# Shaping a nanobody interface against YoeB

The starting design is a 119-residue nanobody that sits across the N-terminal strand and adjoining helices of its target, the endoribonuclease YoeB from *Oribacterium sinus*.

Target sequence: MYELKFTKQASKDYKKALQSNLKDIFEKILDELEQNPYQPPTEKLLGYPIPTFSKRVNIKHRIVYNVDNENNVVKILSMWSHYETI

Starting nanobody: QVQLVESGGGLVQAGGSLRLSCGASGTTFAFDVMGWYRQASGKQRELVASINIDGTTEYADSVKGRFTISRDNAKNTVYLQMNSLKPEDTAVYYCKAHRIEGLILKKYWGQGTQVTVSS

Co-folded model of the target and the binder:
């Protein structure tokens, strides 16, 4: 349904995720985002010009993405960053 | 146009072996991940094995020690060596490959090949 686009940072994060013990969890969440980026649980992040969300992978990792409903695109902004530094 | 073509399925007796192959056409660039999924009648599709471009592998618990995944990046081909086959391995086996291209995740599926293990 939705096309997944990546920032350069998110592309690097994806390659890290593939080489980690979290590969299956990341792949499952990316599949969910393709089908429904609004499916709970997800946290809407305030202060962004377009709708931006965070899905928790575990206690350390999150996938941060925004949604362009006009073009049916989910843009992955990061997927390895620790949330505590934002 | 990228296409994945599976081969090597068929009928085999329990305890036997099969080797599945999946070749990609329409591209010369390697995939980030290639793998095999299976779907038995009336069940959900499940991961059997996957292999990253660097050779790192993952296996479903039900096939560990019996199945071996490998890939030839120069040929854009993934293989599944299936040994000690059981009737419960009977399913349609699907090849999947994906990569990021132009910052977009592109996913490809084969049409499937039937594997039937008789007792």
């Amino acid at each position: 349904m939705y096309e997944l686009k990546f920032t350069k940072q998110a592309s690097k994060d994806y390659k890290k995720a593939l080489q980690s013990n979290l590969k299956d969890i990341f792949e499952k969440i990316l599949d969910e985002l393709e089908q429904n980026p609004y499916q709970p649980p997800t946290e809407k992040l305030l202060g962004y010009p377009i709708p931006t969300f965070s899905k928790r992978v575990n206690i350390k990792h999150r996938i941060v993405y925004n949604v362009d409903n006009e073009n049916n695109v989910v843009k992955i902004l990061s997927m390895w960053s620790h949330y505590e530094t934002i | 146009q990228v296409q994945l073509v599976e081969s090597g399925g068929g009928l085999v007796q329990a305890g036997g072996s099969l080797r599945l192959s999946c070749g990609a056409s329409g591209t010369t660039f390697a995939f980030d991940v290639m793998g095999w999924y299976r779907q038995a009648s009336g069940k959900q599709r499940e991961l059997v094995a996957s292999i990253n471009i660097d050779g790192t592998t993952e296996y479903a618990d039900s096939v560990k020690g019996r199945f071996t995944i490998s890939r030839d990046n120069a040929k854009n081909t993934v293989y599944l060596q299936m040994n000690s086959l059981k009737p419960e391995d009977t399913a349609v086996y699907y090849c999947k490959a994906h990569r990021i291209e132009g910052l977009i995740l592109k996913k490809y599926w084969g049409q499937g090949t039937q594997v039937t293990v008789s007792s």

Numbering runs sequentially along each chain and follows no antibody scheme. All structures and outcomes here are computed predictions, not laboratory measurements.

The nanobody's CDR3 loop lies along the strand, where its L103 and L105 form backbone hydrogen bonds with target F6 and L4. Binder I100 rests against target F6, S11 and Y14, while binder K107 pairs with target D31 and E34. CDR1 meets target K15 and L18, and CDR2 reaches target L18, K23 and D24.

## The loops along the helices and strand

The first candidate carries V33Y in CDR1 and is predicted to bind worse than the starting design. Valine touches target L18, whereas the tyrosine variant has no reliable pose. The ring may be hard to accommodate in these surroundings.

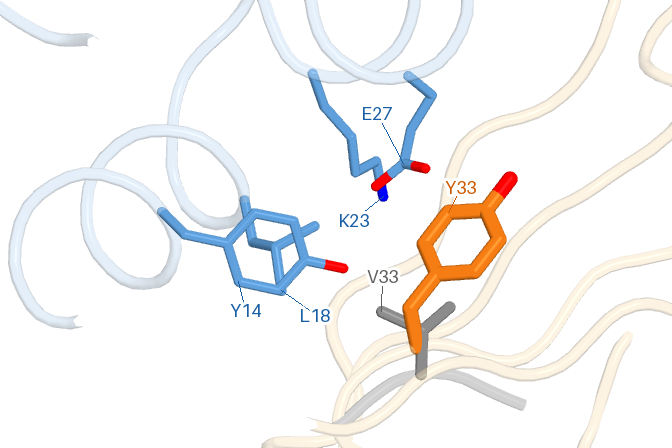
V33Y beside target Y14, L18, K23 and E27, with the old side chain gray, the new one orange and target residues blue. The close-ups each come from a single predicted structure, whose polar contacts are dashed; the discussion ignores those that don't recur across predictions.

After I100Y in CDR3, the modelled interface is plausibly less stable. Isoleucine fits against target F6, S11 and Y14, but with tyrosine the binder cannot be placed confidently, perhaps because the ring is too bulky. The starting design remains the current lead.

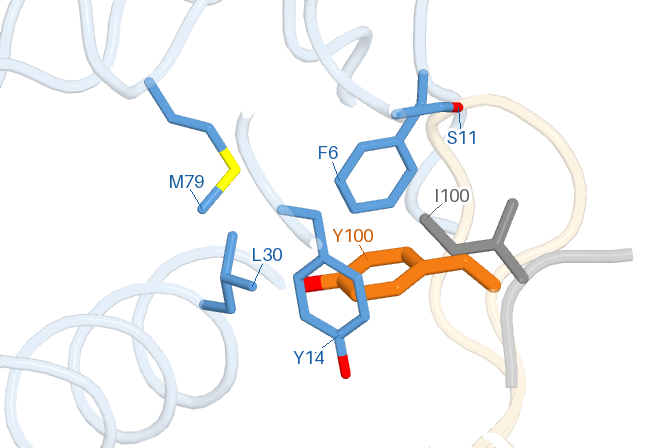
I100Y laid onto the earlier design's pose, near target F6, S11 and Y14.

The D54Y form, changed in CDR2, is predicted to perform better and becomes the current lead. Aspartate only grazes target Q19, while tyrosine lies against both L18 and Q19, probably covering nonpolar surface that suits a carboxylate poorly. Binder T56 also reaches target K23, although binder V33 loses target L18 and binder N52 loses its hydrogen bond to target K23.

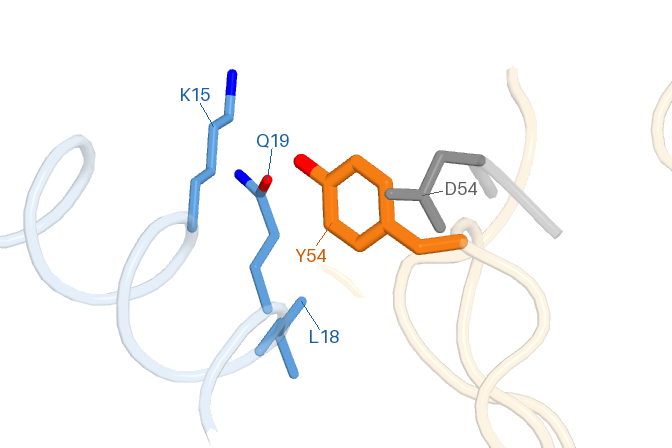
D54Y with target K15, L18 and Q19.

Consider I104F in CDR3, which tends to worsen predicted binding. Both side chains lie against target E3 and K5, and neighboring binder L103 shifts from target K8 to K5. These contacts do not clearly explain the decline.

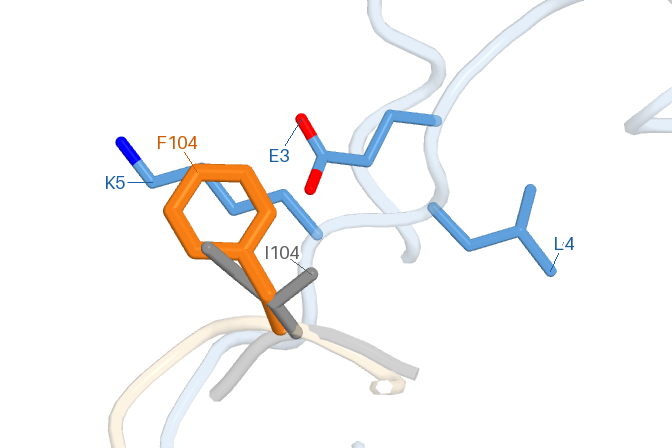
I104F with target E3, L4 and K5.

Following E58R+H98Y+I104Q+L105F, the complex shows greatly impaired predicted binding. In the current lead, binder E58 sits near target D24, and binder H98 hydrogen-bonds to target Y14 and E27. Binder I104 and L105 line the target strand. The candidate has no dependable pose, and no single change can take the blame.

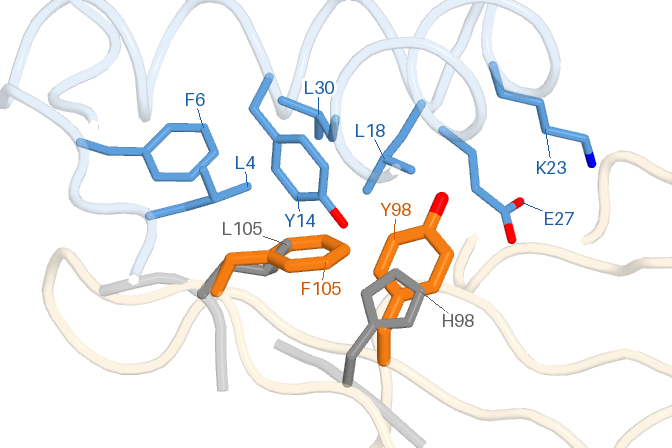
L105F and H98Y with target L4, F6, Y14 and E27.

The N52S variant in CDR2 is expected to gain substantial affinity and is carried forward. Serine keeps asparagine's hydrogen bond to the target L18 backbone and adds contact with target K23. Binder V33 now touches both residues and binder S50 hydrogen-bonds to that lysine, though binder L105 loses target F6. A smaller side chain probably lets the loop settle closer.

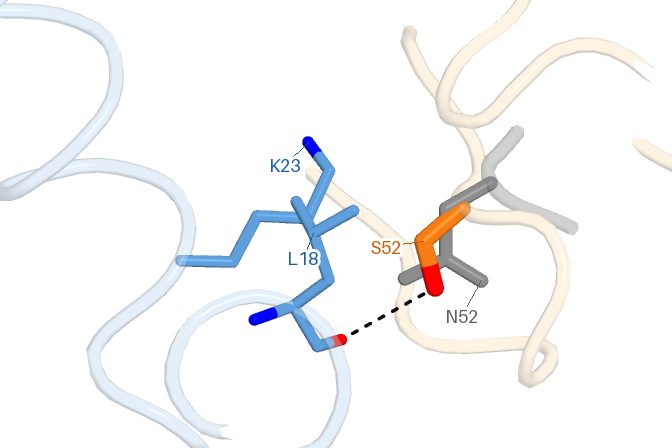
N52S with target L18 and K23.

## Around target K23, D24 and F6

Next to this new lead, the V33Y variant is again predicted to bind worse. Tyrosine retains valine's contacts with target L18 and K23, reaches E27 and hydrogen-bonds to D24. However, binder D32 loses packing against target Y14, and binder I100 against target S11. Those losses may outweigh the local gains.

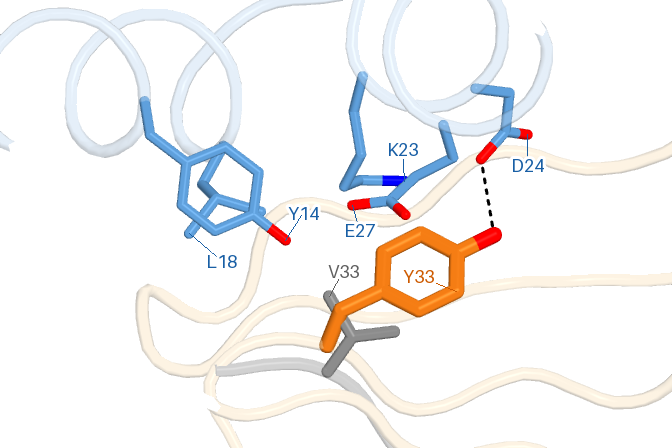
V33Y with target L18, K23, D24 and E27.

The computed interface after L103V in CDR3 is plausibly less stable. The backbone bond to target F6 survives, but side-chain contact moves from target F6 and K8 to K5. Binder L105 gains target Y14 while losing its backbone bond and packing with target L4, which suggests a loosened strand pairing.

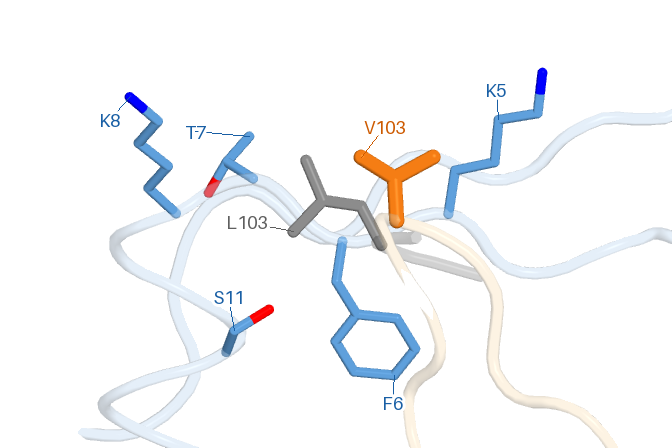
L103V with target K5, F6 and K8.

The V33Y+T56V+E58G+I100L form is predicted to outperform the current lead, and all four changes are kept. Binder Y33 again adds target D24 and E27 to its contacts. Binder V56 gives up threonine's bond to the target L18 backbone, touches target Q19 and K23, and hydrogen-bonds to that lysine through its backbone. Binder L100 keeps isoleucine's partners.

Glycine at binder position 58 sacrifices a salt bridge with target K23 but removes a negative charge beside target D24, which may relieve repulsion. Since V33Y alone fares worse, its companions apparently accommodate or outweigh it, but none can be credited individually.

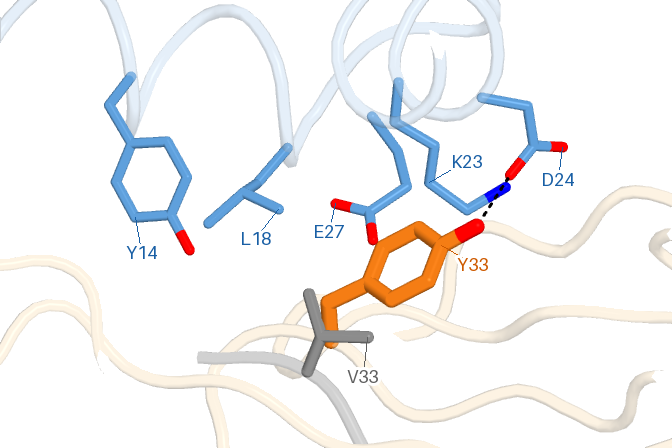
V33Y in the combined candidate, with target L18, K23, D24 and E27.

## CDR3, the acidic helix face and the strand

Consider K96Y, which tends to leave predicted binding alone and is not kept. Lysine's salt bridges with target E27 and D31 give way to a hydrogen bond and packing with E27. The two arrangements seem comparable in value.

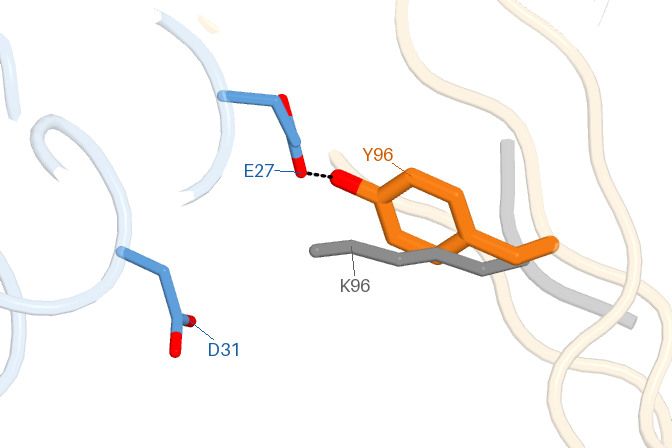
K96Y with target E27 and D31.

Following K107S, the modelled complex shows essentially unchanged binding, so lysine stays. Serine loses the salt bridges to target D31 and E34, while binder Y37 gains a hydrogen bond to target E27. The bridges may contribute little overall, as is common where water competes for charged groups.

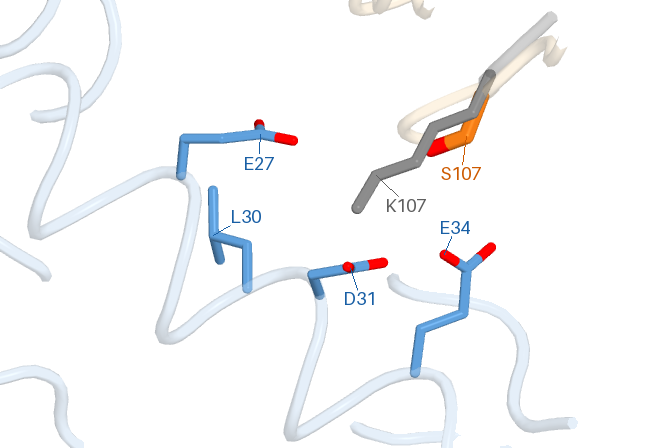
K107S with target E27, D31 and E34.

The L103I variant is expected to roughly keep the affinity of the current lead and does not replace it. Isoleucine loses side-chain contact with target F6 but retains the backbone bond. Unlike valine earlier, it leaves binder L105 paired with target L4, which may explain the tolerance.

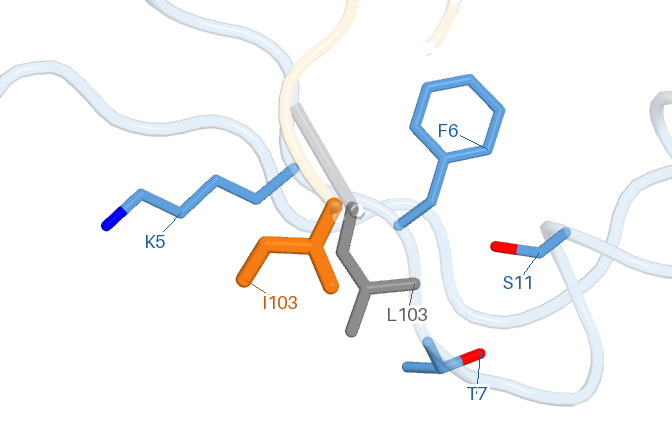
L103I with target K5, F6 and T7.

Next to the current lead, the H98L variant is predicted to bind better, and it is adopted. Histidine hydrogen-bonds to target Y14 and E27, whereas leucine scarcely reaches either. Meanwhile, binder framework residue Y37 bonds to target E27, and binder L105 gains target L30. Histidine's bonds may not repay the cost of shedding water, or leucine may let its neighbors sit better.

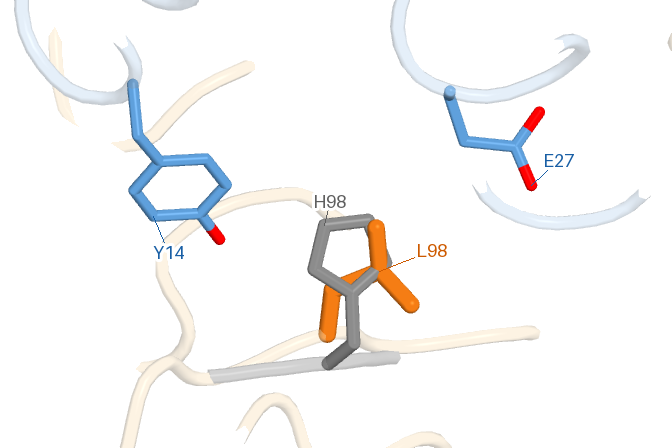
H98L with target Y14 and E27.

## The surface around target Y14, L18 and Q19

The modelled interface after S52A is plausibly as stable as before, and serine is retained. Alanine still touches target K23 but loses the hydrogen bond and packing with target L18, and several neighboring contacts shift. This suggests that small size matters more here than the hydroxyl.

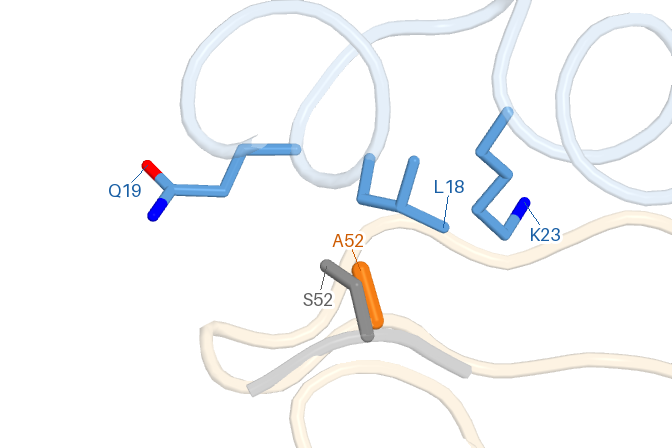
S52A with target L18, Q19 and K23.

The L100W form is predicted to perform far worse than the current lead. Tryptophan meets target F6, S11 and Y14 just as leucine does, but binder D32 loses its hydrogen bond to target Y14 and its packing there and at L18. As with tyrosine, a large ring probably crowds the site.

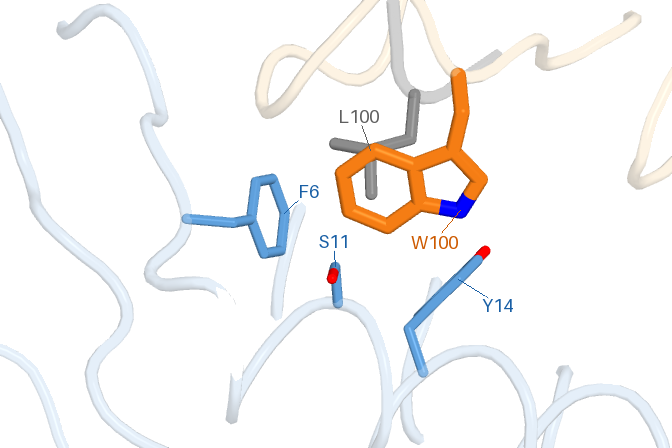
L100W with target F6, S11 and Y14.

Consider S52Y, which sharply worsens predicted binding. Tyrosine touches target L18 and Q19 but gives up serine's hydrogen bond and its contact with target K23. Binder Y54 loses its own hold on target L18 and Q19, so the new ring appears to displace a useful neighbor.

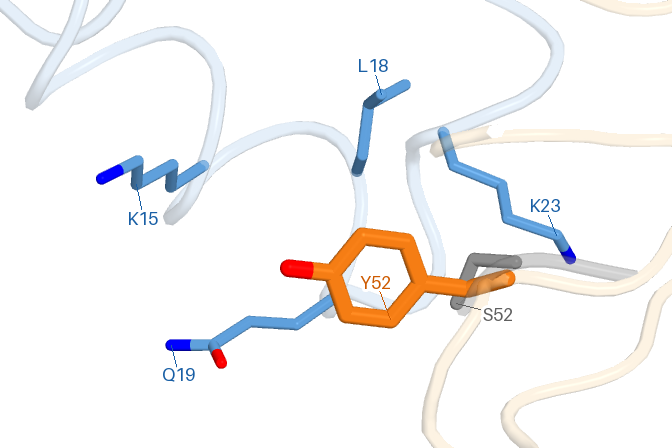
S52Y with target L18, Q19 and K23.

## Across CDR2 and CDR3

Following S50H+V56Y+L103K+I104V, the complex shows severely impaired computed binding. Binder H50 hydrogen-bonds to target D24 and E27 instead of K23 and D24. Binder Y56 trades the backbone bond with target K23 for a bond to the target Q19 backbone. Binder K103 loses packing against target F6, while binder V104 keeps isoleucine's partners. The binder's Y37 and L47 lose target E27 and D24, respectively. Crowding around CDR2 is possible, but the changes cannot be separated.

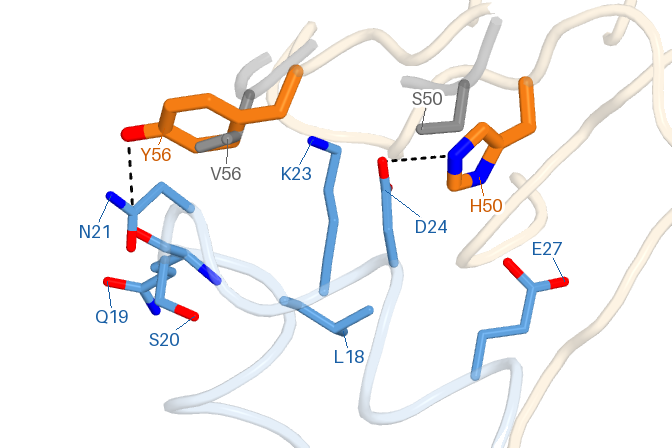
V56Y and S50H with target Q19, K23, D24 and E27.

The R99L variant in CDR3 is expected to keep about the same affinity and is set aside. Arginine only brushes target Y14, and leucine makes no consistent contact, so this position seems peripheral.

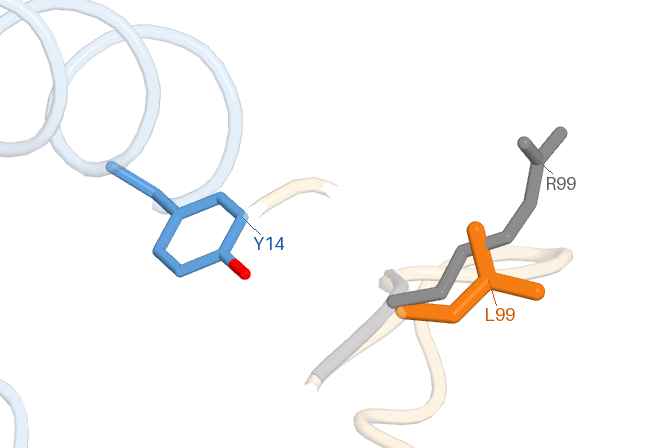
R99L with target Y14.

Next to the current lead, the Y54V+L100V+L103Y+L105R variant is predicted to bind worse. Binder V54 loses target L18, binder V100 leaves target F6 and S11 for K15, and binder Y103 shifts its packing to target T7, K8 and S11. Binder R105 gains salt bridges with target E27, D31 and E34 but loses the backbone bond to target L4. The new charge pairs may not compensate for lost packing and strand pairing, although no change is tested alone.

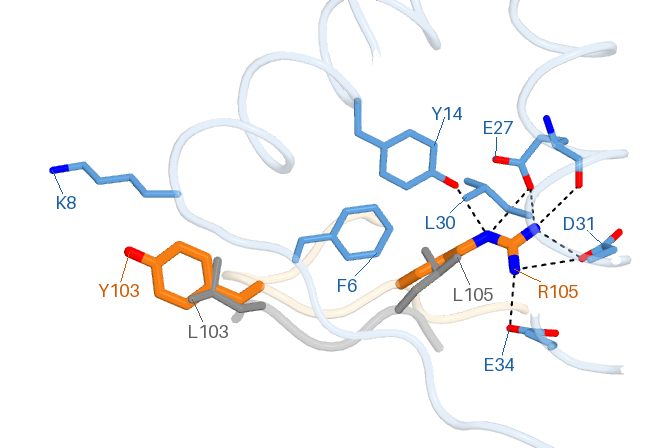
L105R and L103Y with target F6, K8, Y14, E27, D31 and E34.

## The whole interface

The best design is the lead established by H98L. It carries V33Y+N52S+D54Y+T56V+E58G+H98L+I100L, has a confidently modelled interface and is predicted to bind far better than the start.

Final nanobody: QVQLVESGGGLVQAGGSLRLSCGASGTTFAFDYMGWYRQASGKQRELVASISIYGVTGYADSVKGRFTISRDNAKNTVYLQMNSLKPEDTAVYYCKALRLEGLILKKYWGQGTQVTVSS

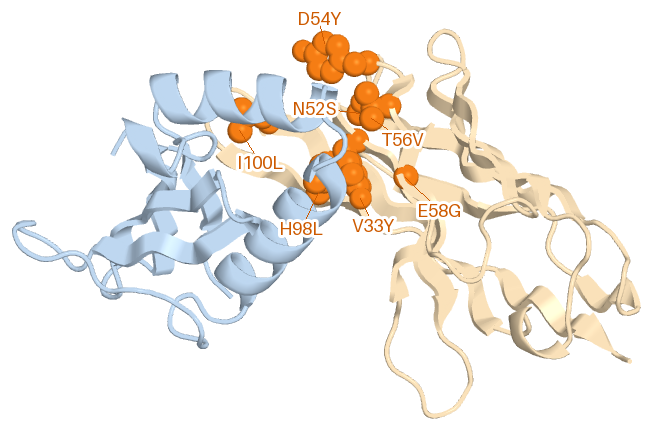
The whole final complex, with the target pale blue, the binder pale orange and side chains that differ from the start as orange spheres.

Around target L18, Q19 and K23, the predictions favor a small residue at binder position 52, either serine or alanine, with tyrosine at 54 covering the neighboring surface. Binder Y33 is favored only as part of the set with V56, G58 and L100, which also removes the like charge beside target D24.

Along target L4, F6 and Y14, they favor a medium aliphatic side chain at binder position 100 and intact backbone pairing through binder 103 and 105. Leucine or isoleucine serves at 103, isoleucine is preferred to phenylalanine at 104, and leucine remains at 105. Leucine is also preferred to histidine at binder 98, while binder K96, R99 and K107 each tolerate the replacement tried.

The predictions argue against large aromatic rings at binder 52 and 100, and against changes that loosen the strand pairing. A new contact on this surface is best judged together with what it costs the neighboring residues.